# Editing a nanobody against an ABC transporter ATP-binding protein

The target is the ATP-binding protein of an ABC transporter from Bacillaceae, the kind of subunit that powers transport by hydrolyzing ATP.

Target sequence: MITLKNISKVYKTKSTQFEAVQPTSITIQQGEIFGIIGFSGAGKSTLLRMINLIEPPTSGEVWFDGVELTDLKLKQLQQKRHEIGMIFQHFNLLLNKTVYGNIEFALKAAGVPKSERAERIHHILKVVELSDKVHHYPAQLSGGQKQRVAIARALVLNPKVLLCDEPTSALDPQTTENILEFLKSINEKLGVTLVIVTHEMEVVNTLCHRVAVMEKGAIQEELTLAQSPTATTSIGKLLIEHREKENRHKQYDIRLGGVIHV

The binder is a nanobody, numbered sequentially along its chain rather than by an antibody scheme.

Starting nanobody: QVQLVESGGGLVQPGGSLRLSCAASGSISGILLMGWYRQAPGEQRESVASMDIDGDEEYADSVKGRFTISRDNAKNTVALQMNSLKPEDTAVYYCHAASLVFSGPFEYWGQGTQVTVSS

Structure prediction before any mutation:
Amino acid sequence: MITLKNISKVYKTKSTQFEAVQPTSITIQQGEIFGIIGFSGAGKSTLLRMINLIEPPTSGEVWFDGVELTDLKLKQLQQKRHEIGMIFQHFNLLLNKTVYGNIEFALKAAGVPKSERAERIHHILKVVELSDKVHHYPAQLSGGQKQRVAIARALVLNPKVLLCDEPTSALDPQTTENILEFLKSINEKLGVTLVIVTHEMEVVNTLCHRVAVMEKGAIQEELTLAQSPTATTSIGKLLIEHREKENRHKQYDIRLGGVIHV
Amino acid sequence: QVQLVESGGGLVQPGGSLRLSCAASGSISGILLMGWYRQAPGEQRESVASMDIDGDEEYADSVKGRFTISRDNAKNTVALQMNSLKPEDTAVYYCHAASLVFSGPFEYWGQGTQVTVSS
């Protein structure tokens, strides 16, 4: 689905040069939930944004569904970009537009005729369970509802891939759980490939099939979580420890006949 | 990269008129929305008027019937005709533009132009 071949990003200022992402190669399979975890400043968001070329790579190649995006002319790239949706940490909703207007903005950008927009918008609002909020403004919405609007805007063009940049870090724990279960449902029911940047262990343990640990612009290891891997990084070890702690609590609850300790 | 440059602000008496203008330059082919916001001292920036590529106009309730937005898509300019100005309209007025890249809007802001309505 997605193949990154020796992709790198260097930012230059008048006096300095900063390598935000060192040469990196990665393959993400269709229908997979792939996580990128690391501390702030590790290069996670830059790497994610190079996948759809929001941040053009300094070197290397980005391949999507057998097509090299880095070799496409602008018009061809814009057409391919409709197959790749994106979710942002702070929602990026237009505050002077309704829920309808925010989702319609994606359809306008894609050149969808005005006569076709209402049906598609009402359909996607049913999918994200916000049909009753169609005429509301972002100021009238909870953080979770704002994120569902952003997800609806990304999904309204039927993308093959959803890139999620810290999708829950601005949300409280209960709302985080609801959004993670919703993202999992989208992957399972619609087959959408998810690529998720996060620093939160819960996100990885709830959603991700595979995870890359990123430090100082480089991927240090990749873990396939179902295989009970041995981690080599401090973040990877904490992630595996967190996962094992949750599994022990589940086994204990099963042995006691389903009594759940809160 | 999009740059927005405003002009036309100034001092005017109550009941007077001003016309603000804003020119967009740079990577302007993806702009879907242009408009005006304002911010009075100590207050939050608020939307005043906007126009999208379909020609649909929106106005704040406080300016309806007094302000008119117009857009020249060929030149990527937007203008705000402000009539029957009141002291309450005193603010810094910002040109605003929005494009969509990868399902997320990118917003651009001008430097602002001062409008003062005073006797």

The site on the target includes a helix carrying Phe105, Lys108 and Ala109, a strand carrying Met86 and Phe88, and nearby residues such as Ile54, Arg81, Leu94 and Arg153. All structures and outcomes here are computed predictions, not laboratory measurements. Each trial edits the template, the best design so far, and is compared with it.

## Trial 1: Phe102→Tyr + Phe106→Trp

These CDR3 edits leave predicted affinity about the same. Tyr102 keeps phenylalanine's packing on target Ile54 and Arg81, but loses target Asn52 and the backbone hydrogen bond to Met86. Trp106 gives up the old contact with target Ile54, apparently at little cost. The template stands.

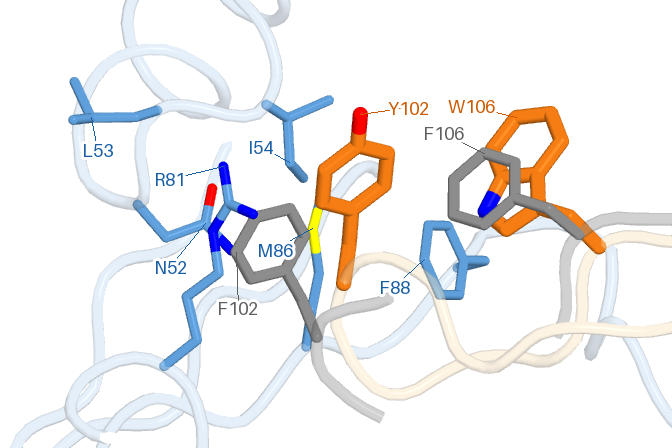
Phe102→Tyr + Phe106→Trp near target Ile54, Arg81 and Met86, with old side chains gray, new ones orange and target residues blue. Only one of the repeated predictions is pictured each time, with dashes for its possible hydrogen bonds; the description keeps to bonds found in a majority of the models.

## Trial 2: Gly30→Asp + Pro105→Val

This pair gives a better predicted binder. In CDR1, Asp30 hydrogen-bonds to target Gln78, where glycine had no lasting contact. In CDR3, Val105 preserves proline's packing on target Leu94, Phe105 and Arg153, and its backbone hydrogen-bonds to target Asn92, plausibly because valine has the amide hydrogen that proline lacks. Either edit could be responsible, and both enter the template.

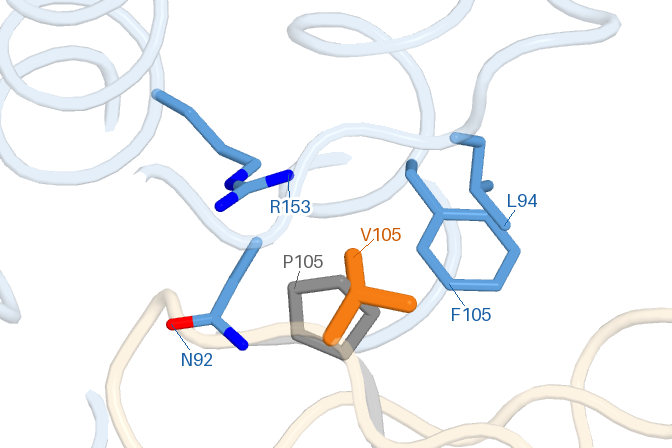
Pro105→Val beside target Asn92, Leu94, Phe105 and Arg153.

## Trial 3: Asp52→Trp

Tryptophan at this CDR2 position is computed to be strongly unfavorable. It replaces a salt bridge to target Lys108 with packing on that lysine and target Phe105, while the binder's Leu33 and Ala98 lose their hold on Phe105. The bulky ring probably displaces useful neighbors as well as removing a charge pair. Asp52 stays.

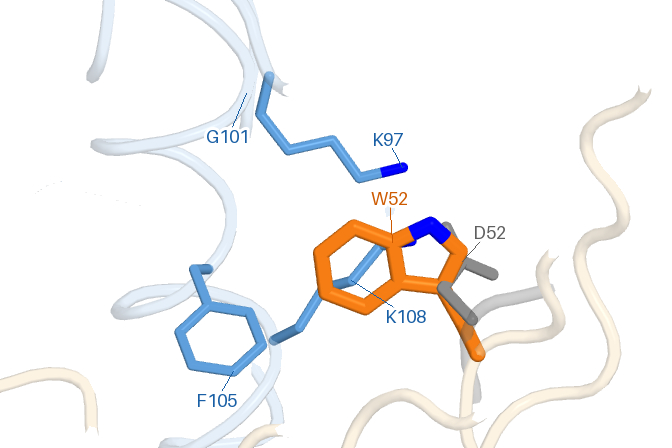
Asp52→Trp beside target Phe105 and Lys108.

## Trial 4: Asp54→Asn + Phe106→His

The result is a large predicted loss. Asp54, in CDR2, sits close to the like-charged target Glu104 but forms a salt bridge with target Arg117; neutral Asn54 only grazes Arg117 and Lys108. His106 brushes target Asn92, replacing a phenylalanine with no stable contact in this template. Binder Asp56 also loses its salt bridge to target Lys114. Weakened charge pairing may contribute, but both edits are dropped without being separated.

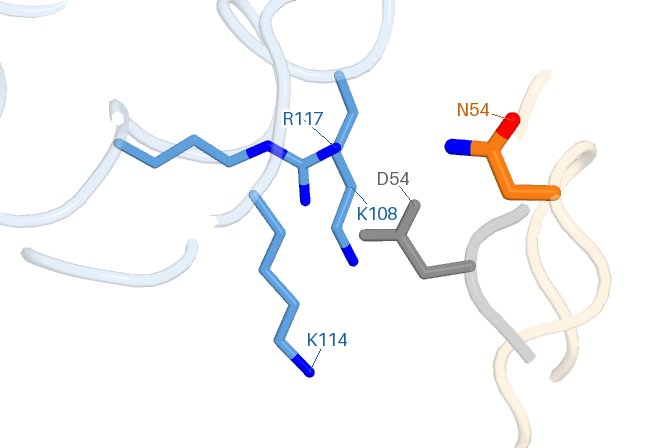
Asp54→Asn near target Lys108, Lys114 and Arg117.

## Trial 5: Ser103→Asn + Glu107→Ile

With these CDR3 edits, predicted affinity is lower. Ser103 packs on target Ala154 and hydrogen-bonds through its backbone to target Arg153, whereas Asn103 makes only glancing contacts. Ile107 extends glutamate's packing on target Leu94 to Asn92 and Leu93, but binder Leu33 loses target Lys97 and Phe105. Asparagine may fit its space poorly. Neither edit is kept.

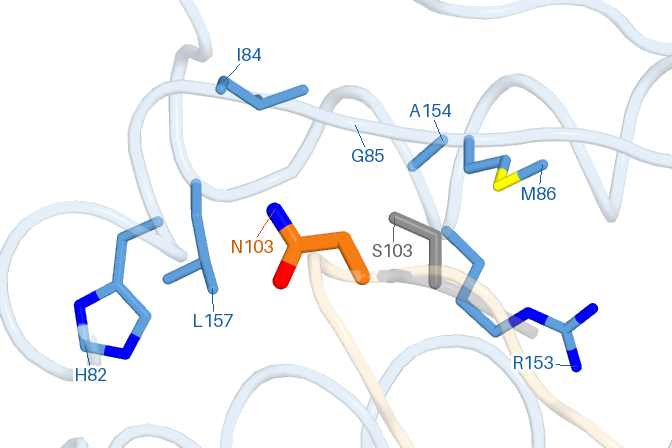
Ser103→Asn among target Gly85, Met86, Arg153 and Ala154.

## Trial 6: Phe102→Tyr

Alone, this edit is computed to be roughly neutral. Tyrosine retains the packing on target Asn52, Ile54, Arg81 and Ile84 and the backbone bond to Met86. It adds a hydrogen bond to the Asn52 backbone, which may merely repay the cost of taking a hydroxyl out of water. The template keeps Phe102.

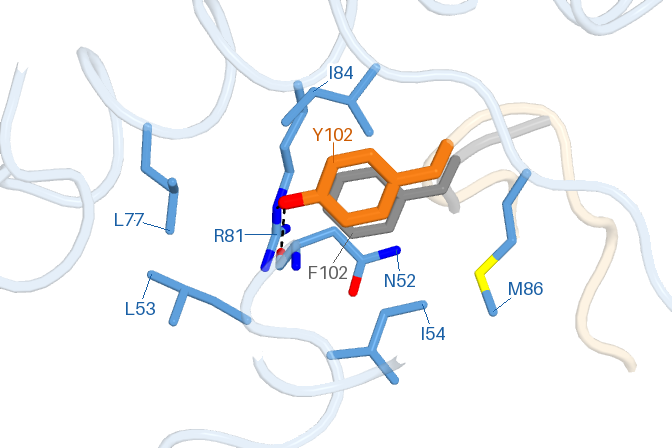
Phe102→Tyr among target Asn52, Ile54, Arg81, Ile84 and Met86.

## Trial 7: Ser50→Ala + Phe102→Tyr

Predicted affinity again hardly moves. Tyr102 repeats its contacts from the previous trial. In CDR2, Ser50 only skims target Asn96 and Lys97, and alanine makes no persistent contact, so the serine hydroxyl seems dispensable. The template is unchanged.

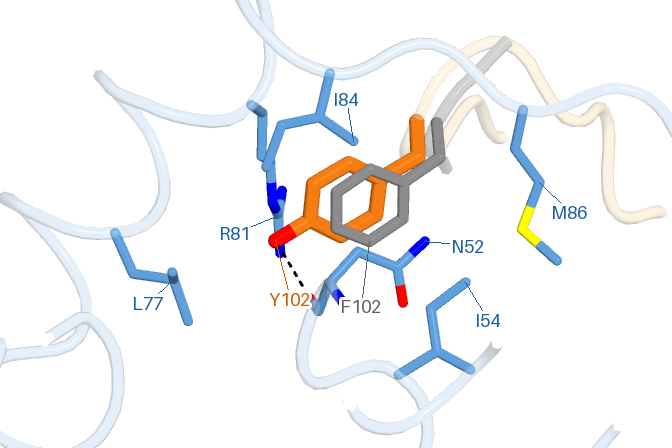
Phe102→Tyr near target Asn52, Ile54, Arg81 and Met86.

## Trial 8: Leu32→Lys + His96→Leu

This design is expected to be a much weaker binder. In CDR1, Lys32 still packs on target Phe105 and Ala109, but brings a charge to a nonpolar patch near target Lys108, a likely penalty. In CDR3, Leu96 loses histidine's light touch on target Leu94, and binder Glu107 loses Leu94 too. Either edit could be at fault, and both are discarded.

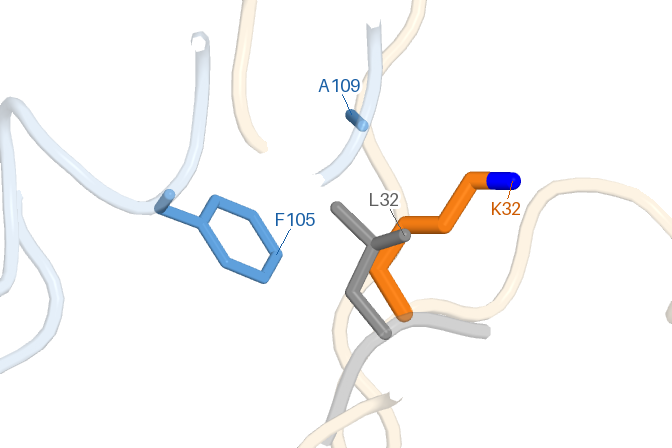
Leu32→Lys against target Phe105 and Ala109.

## Trial 9: Ser103→Val

Valine here makes a poorer predicted binder. It packs on target Gly85 and Met86, giving up serine's contact with Ala154 and backbone bond to Arg153. Together with the asparagine result, this suggests a tight space suited to a small side chain. Ser103 remains.

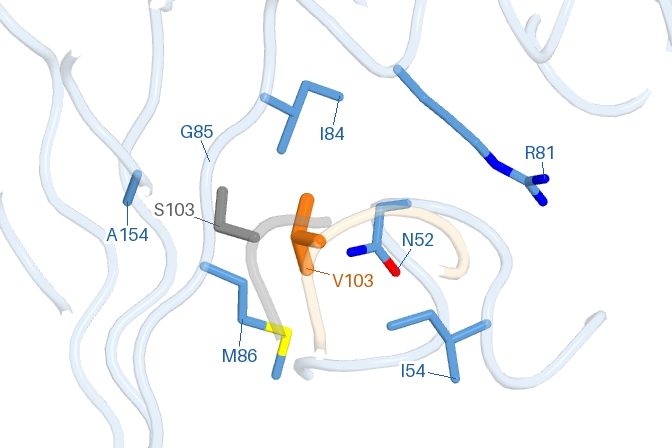
Ser103→Val near target Gly85, Met86 and Ala154.

## Trial 10: Leu100→Phe

This single CDR3 edit is a predicted gain. Phe100 keeps leucine's packing on target Phe105, Ala106 and Ala109 and also reaches Arg153. The broader ring probably covers this largely nonpolar surface better. Nearby contacts rearrange, with binder Leu32 gaining target Lys108 and binder Phe102 losing its backbone bond to target Met86. Phe100 joins the template.

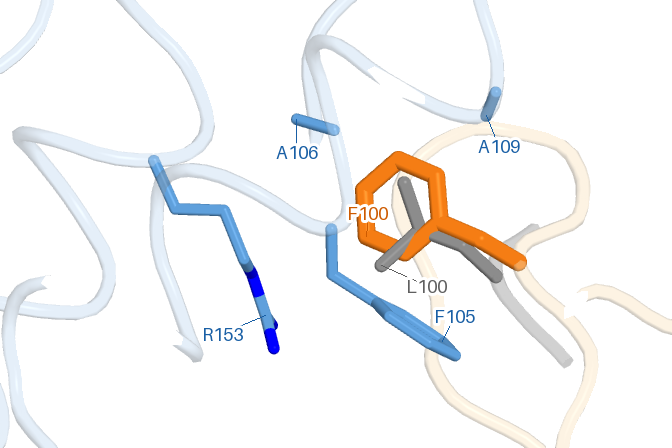
Leu100→Phe against target Phe105, Ala106, Ala109 and Arg153.

## Trial 11: Glu58→Trp + Phe102→Leu

Predicted affinity is far lower with this pair. In CDR2, Trp58 forfeits a salt bridge to target Lys97 for a faint contact with Tyr137. Leu102 holds target Ile54 and Arg81 but, unlike phenylalanine, misses Asn52 and Leu53. Both losses could matter, and the template stays as it is.

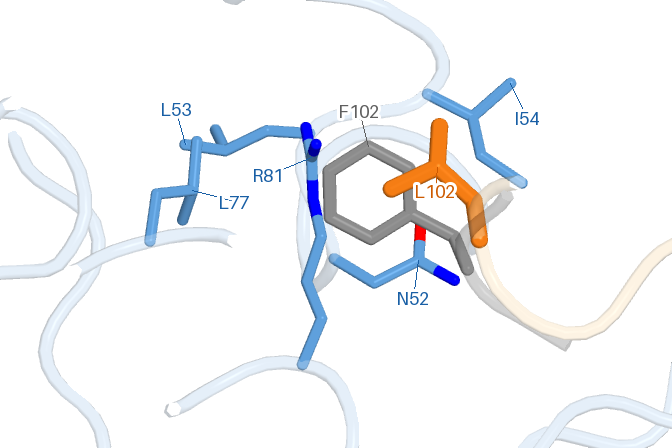
Phe102→Leu near target Asn52, Leu53, Ile54 and Arg81.

## Trial 12: Ile53→Val + Val105→Gly

Shrinking these side chains is computed to be unfavorable. In CDR2, Val53 loses isoleucine's packing on target Lys108. Gly105 still hydrogen-bonds to target Asn92, but has no side chain to rest on target Leu94 and Phe105. Reduced packing, and perhaps a floppier loop, could explain the loss. Neither edit carries forward.

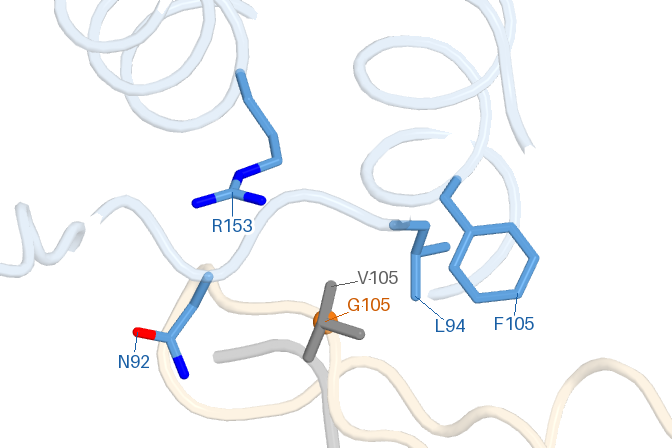
Val105→Gly beside target Asn92, Leu94 and Phe105.

## Trial 13: Phe100→Leu + Val105→Ala

The combination is expected to be a weaker binder. Leu100 keeps most of phenylalanine's partners but loses target Ala109. Ala105 retains target Leu94 and backbone bonding to Asn92, yet no longer reaches target Phe105. Because restoring leucine undoes an earlier gain, alanine's own effect is uncertain. The template retains Phe100 and Val105.

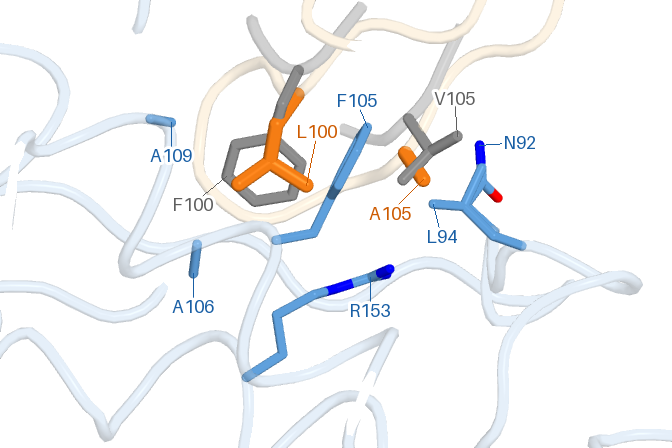
Phe100→Leu + Val105→Ala near target Leu94, Phe105, Ala109 and Arg153.

## Trial 14: Asp54→Tyr + Gly104→Ile

Together these edits are computed to be favorable. Tyr54 gives up the salt bridge to target Arg117 and the like-charge encounter with Glu104, instead packing on Lys108 and hydrogen-bonding to its backbone. Binder Asp56 also gains a salt bridge to that lysine. In CDR3, Gly104 only brushes target Phe88 and Asn92, whereas Ile104 packs on target Ile54, Met86 and Phe88, apparently filling a hydrophobic gap. The credit cannot be divided, and both enter the template.

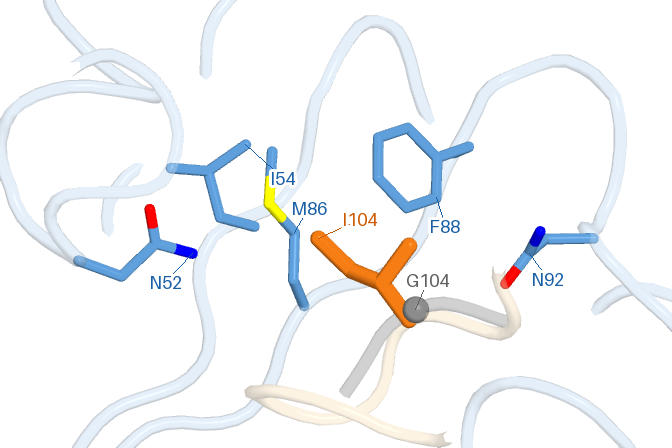
Gly104→Ile against target Ile54, Met86 and Phe88.

## Trial 15: Phe102→Gly + Ile104→Thr

These edits yield a much poorer predicted binder. Gly102 loses the ring's packing on target Asn52, Ile54, Leu77, Arg81 and Ile84, along with the backbone bond to Met86. Of isoleucine's partners, the smaller, polar Thr104 keeps only target Phe88. The pair probably empties much of the hydrophobic interface, and is not kept.

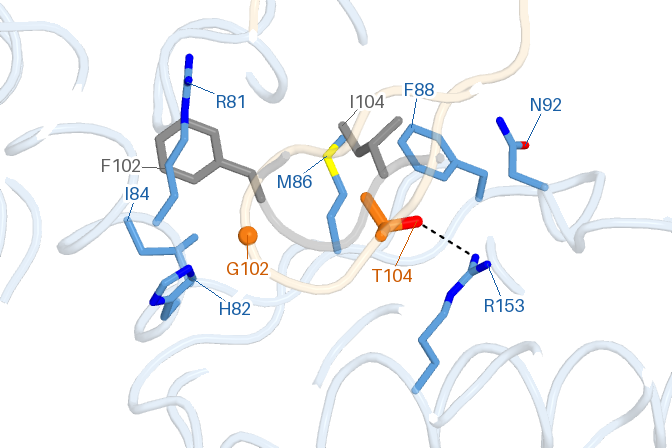
Phe102→Gly + Ile104→Thr near target Arg81, Ile84, Met86 and Phe88.

## The final design

The best design comes from trial 14 and carries Gly30→Asp + Asp54→Tyr + Leu100→Phe + Gly104→Ile + Pro105→Val. Its interface is modelled with confidence, and its predicted affinity is far higher than the starting nanobody's.

Final nanobody: QVQLVESGGGLVQPGGSLRLSCAASGSISDILLMGWYRQAPGEQRESVASMDIYGDEEYADSVKGRFTISRDNAKNTVALQMNSLKPEDTAVYYCHAASFVFSIVFEYWGQGTQVTVSS

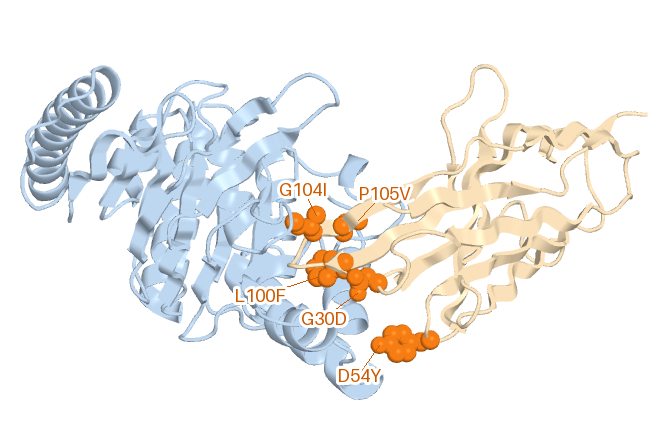
The final complex, with the target pale blue, the binder pale orange and side chains that differ from the start as orange spheres.

## What this target wants from a binder

The predictions favor a largely hydrophobic CDR3. The clearest preference is phenylalanine over leucine at binder position 100, against the target's Phe105 helix. Position 102 appears to need an aromatic ring near target Ile54 and Arg81, with phenylalanine and tyrosine about equal, and position 103 suits a small serine. Paired edits support Ile104 on target Met86 and Phe88, and Val105 on target Leu94 and Phe105.

Around this core, the models favor binder Asp52 paired with target Lys108. Less directly, they support a nonpolar Leu32, Tyr54 on target Lys108, Glu58 opposite target Lys97, and Asp30 near target Gln78 and Arg81.

The predictions argue against tryptophan at binder position 52 and larger side chains at 103. With less certainty, since those edits came in pairs, they also discourage a positive charge at 32 and smaller side chains at 102, 104 or 105.